# Side-chain recognition between a minibinder and NinB

The starting design is a 90-residue minibinder that lays two helices and their connecting loop against recombination protein NinB from Hyphomicrobiales.

Target sequence: MFFIIDSREKRQEAANFVARLPASPLYSIEIKPYKKNRSLAQNRTMWMWYNVLADHLGCEPDDVHDQMKVRVLGVERKIVAGQALILPRSTTDLDTTAMARFMEAIEALAAELEVKLPIPDDYRYAMEGGRAA

Starting design: MSRREILRDAVNFSIRYLESAAKHAPDQDLADVIDDMKLYLKQEAGDDARAIIERLEEFKREYLANPAARDELIQAILRYLREEDARLGQ

A model of the two together, with the target as the first chain:
């Protein structure tokens, strides 16, 4: 079982779970400080924003993704099965700082289109504790 | 648009987003994906989405109690949302 103790309700929920454990088998409990994974929050939020924009534009999230990669990162030449292709550069190699700048470009597009982007709480915390509010 | 149409559009978005997340980000925690859907529903449809948001919270609790049921729960959530879409289209 996995609990993030971020509220009185979650604290009580975890305590109740432990209290209900049967006497057998033996259980161990590990308690660690929790820190949200910034890169996972950024990637999940990026795809959420692509879905919002694609819905507005009448296209697929993949189309928005390809457009943003071309616009912000440019293209690269690859040899695939003996063919030279021009492909958008990948986001997989971006560190969290470079990814934050990439996400800012998505926000700029949304602003141009007058589309409101939802902001998940874990994304906000990962981008420094709600300073974007 | 009417309040009913706004709610229906937000439900349709939630279906597409869940399908997209399952395809593009299979390593993402379903609890976080559910929280995204609740956020969007509240942003777009406000109090009209309350019953749907409450049901999604129940799905989230089921997932947290049994994370191994992730793929089964994704299908259950999609089925529920498609039923809501159909109801709202009547």
């Amino acid at each position: 079982m996995f609990f993030i103790i971020d509220s009185r309700e979650k604290r009580q929920e975890a305590a109740n779970f432990v209290a209900r454990l049967p006497a057998s088998p033996l259980y161990s409990i590990e308690i660690k400080p929790y820190k949200k994974n910034r890169s996972l929050a950024q990637n999940r939020t990026m795809w959420m924003w692509y879905n919002v924009l694609a819905d507005h534009l009448g296209c697929e999230p993949d189309d928005v993704h390809d457009q943003m990669k071309v616009r912000v990162l440019g293209v690269e030449r690859k040899i695939v099965a003996g063919q030279a292709l021009i492909l958008p550069r990948s986001t997989t190699d971006l560190d969290t700082t470079a990814m934050a700048r990439f996400m800012e470009a998505i926000e700029a597009l949304a602003a141009e289109l007058e589309v409101k982007l939802p902001i998940p709480d874990d994304y906000r915390y990962a981008m420094e504790g709600g300073r974007a509010a | 648009m009417s309040r009913r149409e706004i709610l229906r559009d937000a439900v349709n978005f939630s279906i597409r987003y869940l399908e997209s997340a399952a395809k593009h980000a299979p390593d993402q925690d379903l609890a976080d994906v559910i929280d995204d859907m609740k956020l969007y529903l509240k942003q777009e449809a406000g109090d009209d989405a309350r019953a749907i948001i409450e049901r999604l919270e129940e799905f989230k609790r089921e997932y947290l109690a049994n994370p191994a049921a992730r793929d089964e729960l994704i299908q259950a959530i999609l089925r529920y949302l498609r039923e809501e879409d159909a109801r709202l289209g009547q």

The binder's first helix runs along NinB's Trp47, Met48, Asn51 and Val52 and pairs basic side chains with its Asp55 and Asp62. The loop meets target Leu40 and Arg44, and the second helix extends from Arg44 to a NinB loop spanning Lys116 to Pro120. All structures and effects here come from comparing computed models of the interface, not from measurement.

Replacements are always in the binder. Each variant is built on the working design, the best so far, and judged against it.

## 1. Leu39Phe

Leu39, in the second helix, rests against NinB's Pro118, Ile119 and Pro120. The Leu39Phe variant shows greatly reduced predicted binding, and its position on the target becomes uncertain. Both side chains are hydrophobic, so the likely difficulty is shape: a rigid ring may not fit where leucine does.

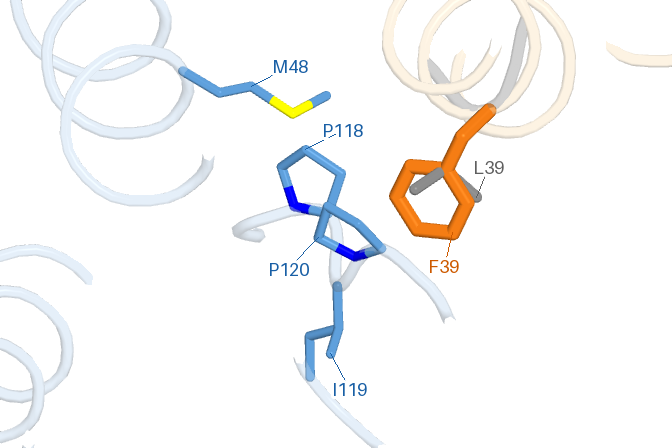
Leu39Phe laid onto the earlier pose, with the old side chain gray, the new one orange and target Met48, Pro118, Ile119 and Pro120 blue. Throughout, dashed lines are the polar contacts of just the one model drawn; some don't hold up in repeat predictions, and the text doesn't count them.

## 2. Tyr17Ala/Ser20Gly

In the first helix, Tyr17 lies against target Met48 and Asn51, and Ser20 hydrogen-bonds to that same asparagine. The prediction for Tyr17Ala/Ser20Gly is a sharp fall in binding. No reliable complex emerges. The pair removes an aromatic surface and a hydrogen-bonding group, and glycine may also loosen the helix, but the cost cannot be divided between the replacements.

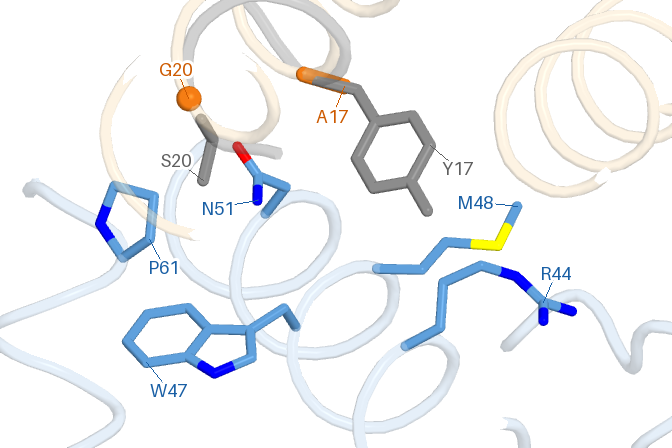
Tyr17Ala/Ser20Gly laid onto the earlier pose, with target Arg44, Trp47, Met48, Asn51 and Pro61.

## 3. His24Phe/Gln28Glu

His24 touches NinB's Trp47 and hydrogen-bonds to its Asp62, while Gln28, in the binder's loop, bonds to the backbone of target Leu40 and leans on Arg44. The His24Phe/Gln28Glu variant loses much of its computed affinity and cannot be placed with confidence. Neither new side chain normally donates a hydrogen bond, which may explain the loss, although either replacement could dominate.

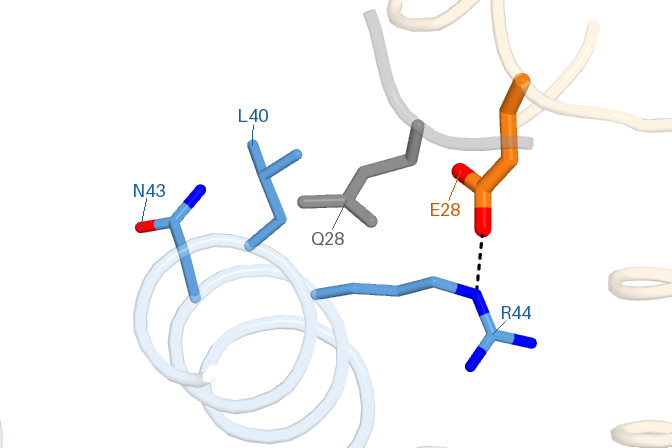
Gln28Glu beside target Leu40, Asn43 and Arg44.

## 4. Asp36Leu

Asp36, in the second helix, forms a salt bridge with target Arg44 and also touches Met48. Asp36Leu shows far weaker modelled binding, with no dependable bound arrangement. Leucine branches much as aspartate does but has no charge, suggesting that nonpolar contact cannot stand in for the ion pair.

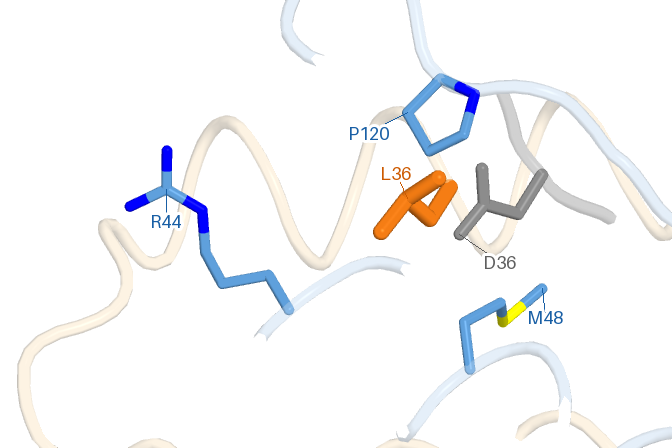
Asp36Leu with target Arg44, Met48 and Pro120.

## 5. Leu39Met

Leu39Met puts an unbranched chain in place of the leucine that meets NinB's Pro118 to Pro120. The prediction is that it reduces binding. The docking is again uncertain, though the penalty is smaller than with phenylalanine. Flexible methionine may adapt better than a ring while still failing to reproduce leucine's fit.

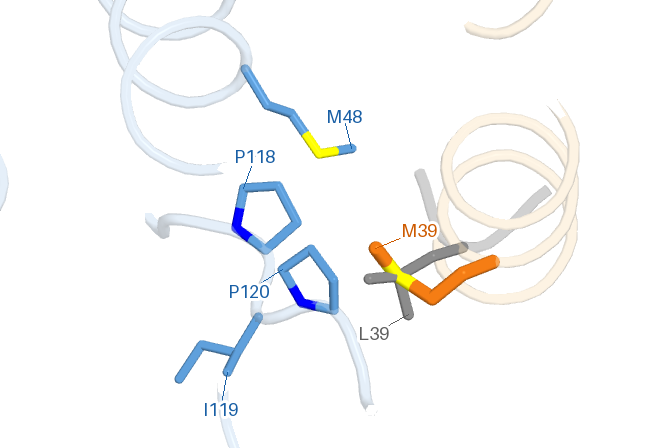
Leu39Met with target Met48, Pro118, Ile119 and Pro120.

## 6. Leu39Val

Leu39Val shortens the same side chain facing the target's Pro118 to Pro120. This variant is expected to lose a great deal of affinity, and its placement is unresolved. Valine probably falls short of the loop, and it is less favorable in a helix. The starting design remains the working design.

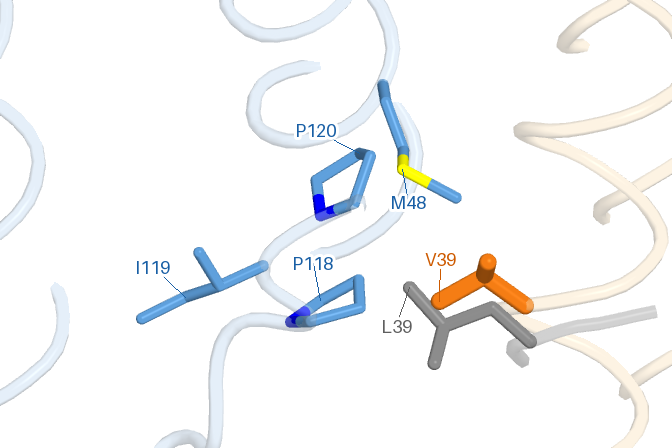
Leu39Val with target Met48, Pro118, Ile119 and Pro120.

## 7. Asp9Arg

Asp9, in the first helix, has no persistent contact with NinB. The Asp9Arg variant shows improved predicted binding and becomes the working design. Arg9 only grazes target Asp55, and binder Tyr40 gains contact with target Pro118. The benefit is plausibly electrostatic, since exchanging a negative charge for a positive one near an acidic surface can help without tight packing.

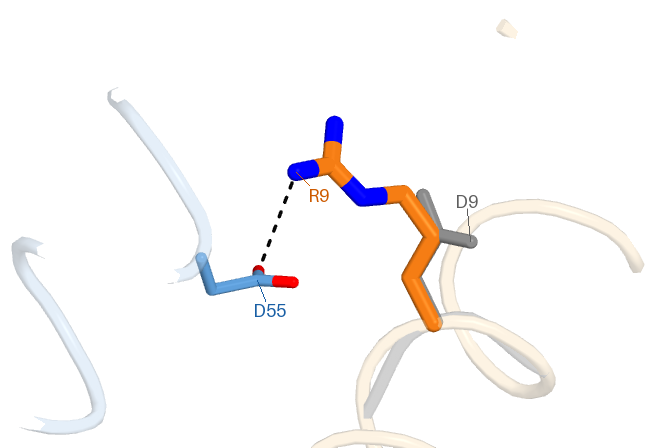
Asp9Arg near target Asp55, with the old binder laid onto the new pose.

## 8. Phe13Asp/His24Asp

Phe13, in the first helix, covers target Asn51 and Val52, while His24 engages target Trp47 and Asp62. For Phe13Asp/His24Asp, the computed verdict is a large loss of binding, with no trustworthy pose. One carboxylate would face a partly nonpolar patch and the other an acid. Either mismatch could be responsible.

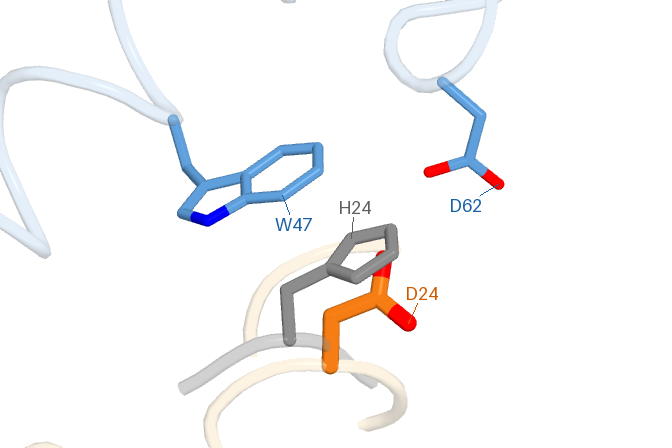
His24Asp laid onto the earlier pose, with target Trp47 and Asp62.

## 9. Asp36Leu with Arg9 present

Asp36Leu now enters a design carrying Arg9, where Asp36 still pairs with target Arg44 and touches Met48. Predicted affinity drops steeply, and the binder again has no well-defined position. The added charge on the first helix apparently cannot compensate for losing this salt bridge on the second.

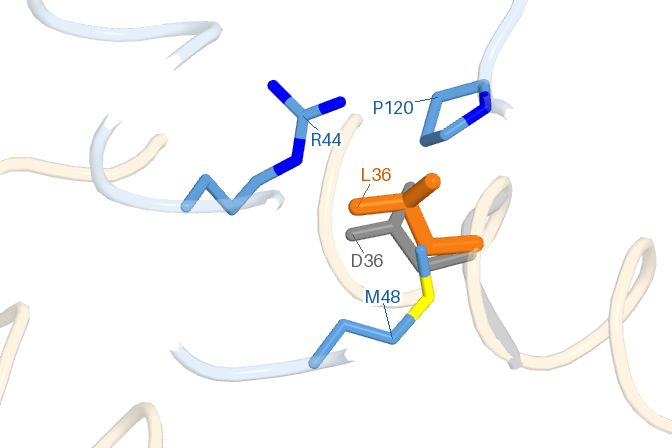
Asp36Leu laid onto the earlier pose, with target Arg44, Met48 and Pro120.

## 10. Phe13Met

Phe13Met exchanges the ring over NinB's Asn51 and Val52 for a flexible thioether chain. The variant shows reduced binding in the model. Met13 keeps both partners and reaches target Asp55 as well, but binder Tyr40 loses target Pro118. That distant loss, or the cost of ordering a mobile chain, may outweigh the added contact.

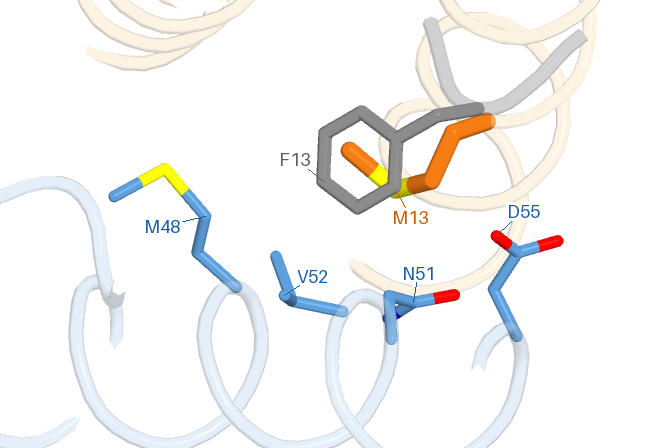
Phe13Met with target Met48, Asn51, Val52 and Asp55.

## 11. Ala21Ile

Ala21 sits in the first helix without consistently touching the target. Ala21Ile is predicted to enhance binding greatly and joins Arg9 in the working design. Ile21 reaches NinB's Arg44, and binder Tyr17 now also meets target Trp47. The larger side chain probably fills a gap at the interface. Although charged at its tip, arginine has a hydrocarbon stem that can accept a nonpolar neighbor.

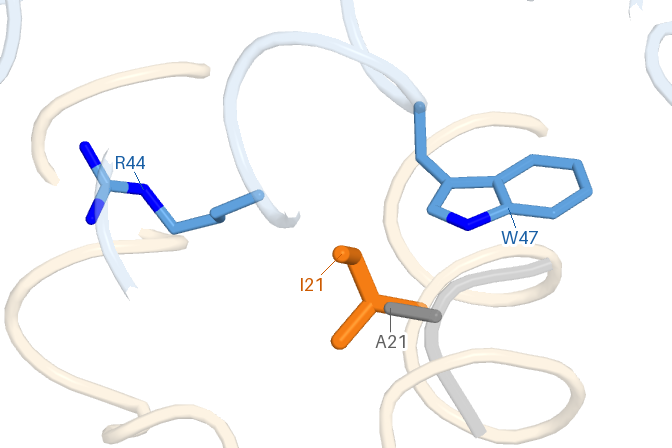
Ala21Ile with target Arg44 and Trp47.

## 12. Asp32Pro

Asp32, early in the second helix, now forms a salt bridge with target Arg44 but also lies near the like charge of target Asp122. The Asp32Pro variant keeps about the same computed affinity and is not adopted. Pro32 still touches Arg44, and binder Val33 joins it. Relief of repulsion and the extra packing may offset the lost ion pair.

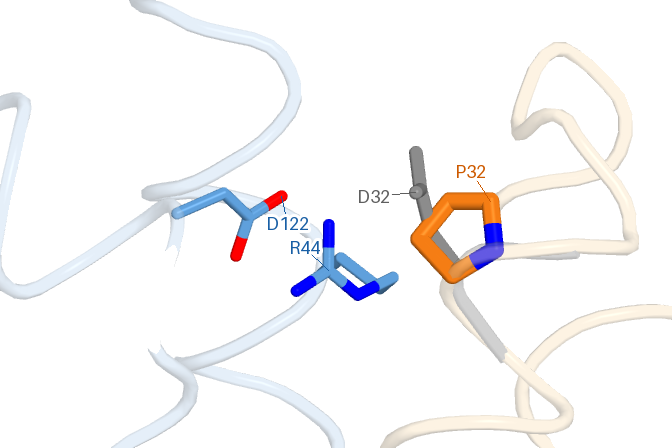
Asp32Pro with target Arg44 and Asp122, the old binder laid onto the new pose.

## 13. Gln43Met

Binder Gln43, in the second helix, lies against NinB's Lys116 and Pro118 and hydrogen-bonds to the lysine's backbone. Gln43Met shows essentially unchanged predicted binding, so glutamine stays. Met43 retains both neighbors without the bond, suggesting that the bond adds little or that nonpolar contact makes up for it.

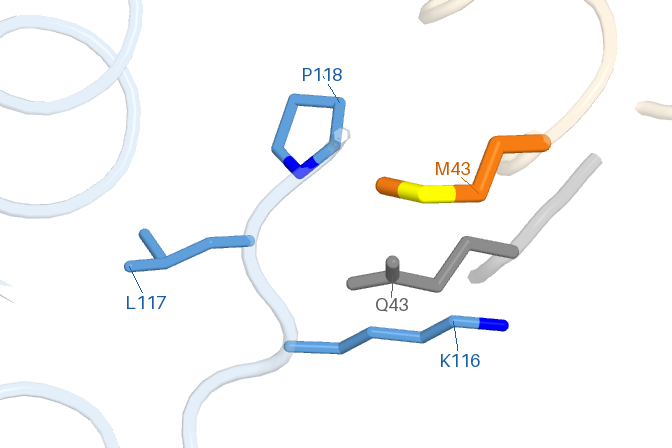
Gln43Met with target Lys116, Leu117 and Pro118.

## 14. Phe13Val/Asp27Glu

Phe13 rests on target Asn51 and Val52, while Asp27, in the binder's loop, just brushes target Leu40. The prediction for Phe13Val/Asp27Glu is stronger binding, and both replacements enter the working design.

Val13 touches NinB's Asn51, Val52 and Asp55, and Glu27 hydrogen-bonds to its Asn43. Binder Ser20, Val33 and Tyr40 gain contacts with target Trp47, Arg44 and Met48, respectively. Meanwhile, binder Asp32 loses its salt bridge to Arg44, and Asp36 its contact with Met48. Glutamate's longer reach and a small resettling of the interface may both help, but neither replacement is tested alone. Met13 had the same partners as Val13 and fared worse, so those contacts alone do not explain the gain.

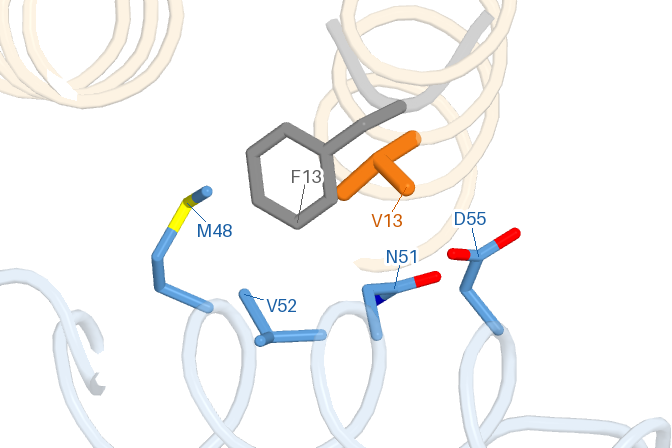
Phe13Val with target Met48, Asn51, Val52 and Asp55.

## 15. Arg16Lys

Arg16, in the first helix, initially paired with target Asp55 but now forms a salt bridge with NinB's Glu60 and a hydrogen bond to the backbone of its Cys59. The Arg16Lys variant roughly keeps its modelled affinity and is not carried forward. Lys16 lacks both interactions and merely skims target Asn51. The contacts do not explain why this costs so little.

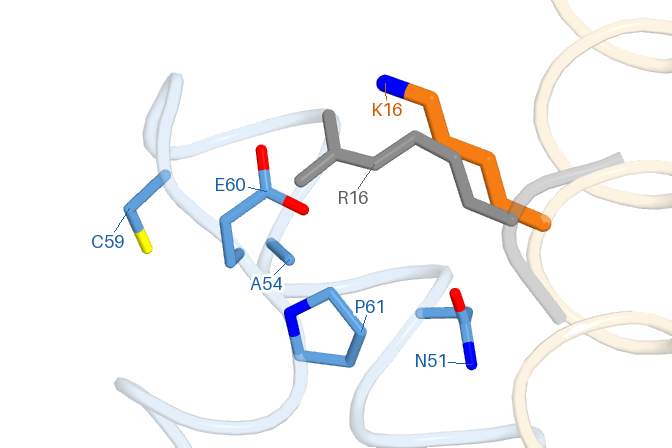
Arg16Lys with target Asn51, Ala54, Cys59, Glu60 and Pro61.

## 16. Ile21Trp

Ile21Trp puts an indole ring in place of the isoleucine that lies against target Arg44. The variant shows reduced predicted binding, and isoleucine is retained. Trp21 finds no lasting partner, binder Ser20 loses target Trp47, and binder Glu27 loses its bond to target Asn43. The ring is probably too bulky for a space that alanine underfills.

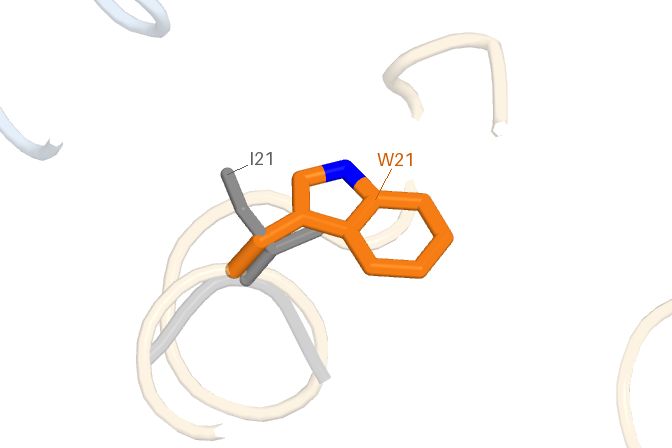
Ile21Trp, with the old binder laid onto the new pose and no target residue close enough to draw.

## 17. Arg9Lys

Arg9 by now lies against target Asp55, forming a salt bridge with its side chain and a hydrogen bond to its backbone. Arg9Lys is predicted to make little difference to binding, so arginine stays. Lys9 preserves the packing and salt bridge but not the backbone bond. Since arginine also outperforms aspartate here, positive charge seems to be the useful property.

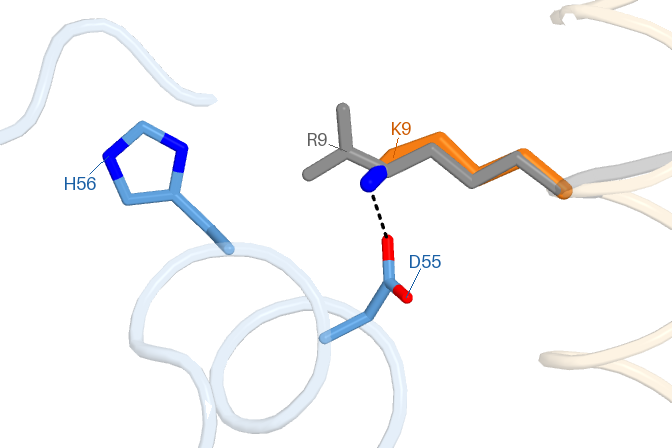
Arg9Lys with target Asp55 and His56.

## What NinB wants from a binder

The best design overall carries Asp9Arg/Phe13Val/Ala21Ile/Asp27Glu. Its predicted binding is far better than that of the starting design, and its interface is modelled with confidence.

Final design: MSRREILRRAVNVSIRYLESIAKHAPEQDLADVIDDMKLYLKQEAGDDARAIIERLEEFKREYLANPAARDELIQAILRYLREEDARLGQ

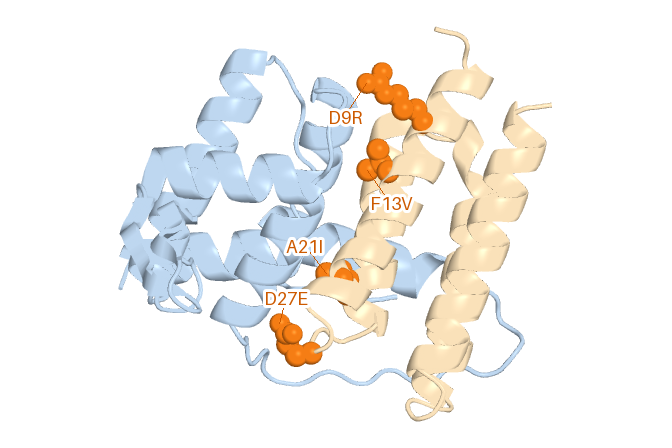
The whole final complex, with the target pale blue, the binder pale orange and side chains that differ from the start as orange spheres.

The predictions favor a binder with leucine at position 39 against NinB's Pro118 to Pro120, and with both aspartate at 36 and a medium-sized hydrophobic residue, isoleucine, at 21 around NinB's Arg44. They also favor arginine or lysine at binder position 9, facing target Asp55.

Evidence from paired replacements supports keeping binder Tyr17 and Ser20 over target Trp47 to Asn51, and the hydrogen-bond donors His24 and Gln28 toward target Asp62 and the Leu40 backbone. Binder Val13 and Glu27 are likewise favored as a pair. Positions 16, 32 and 43 are more permissive, accepting lysine, proline and methionine, respectively.

The models argue against phenylalanine, valine or methionine at binder position 39, leucine at 36, alanine or tryptophan at 21, and methionine at 13. They also disfavor aspartate along the first helix's binding face, whether at 9 or at 13 and 24 together.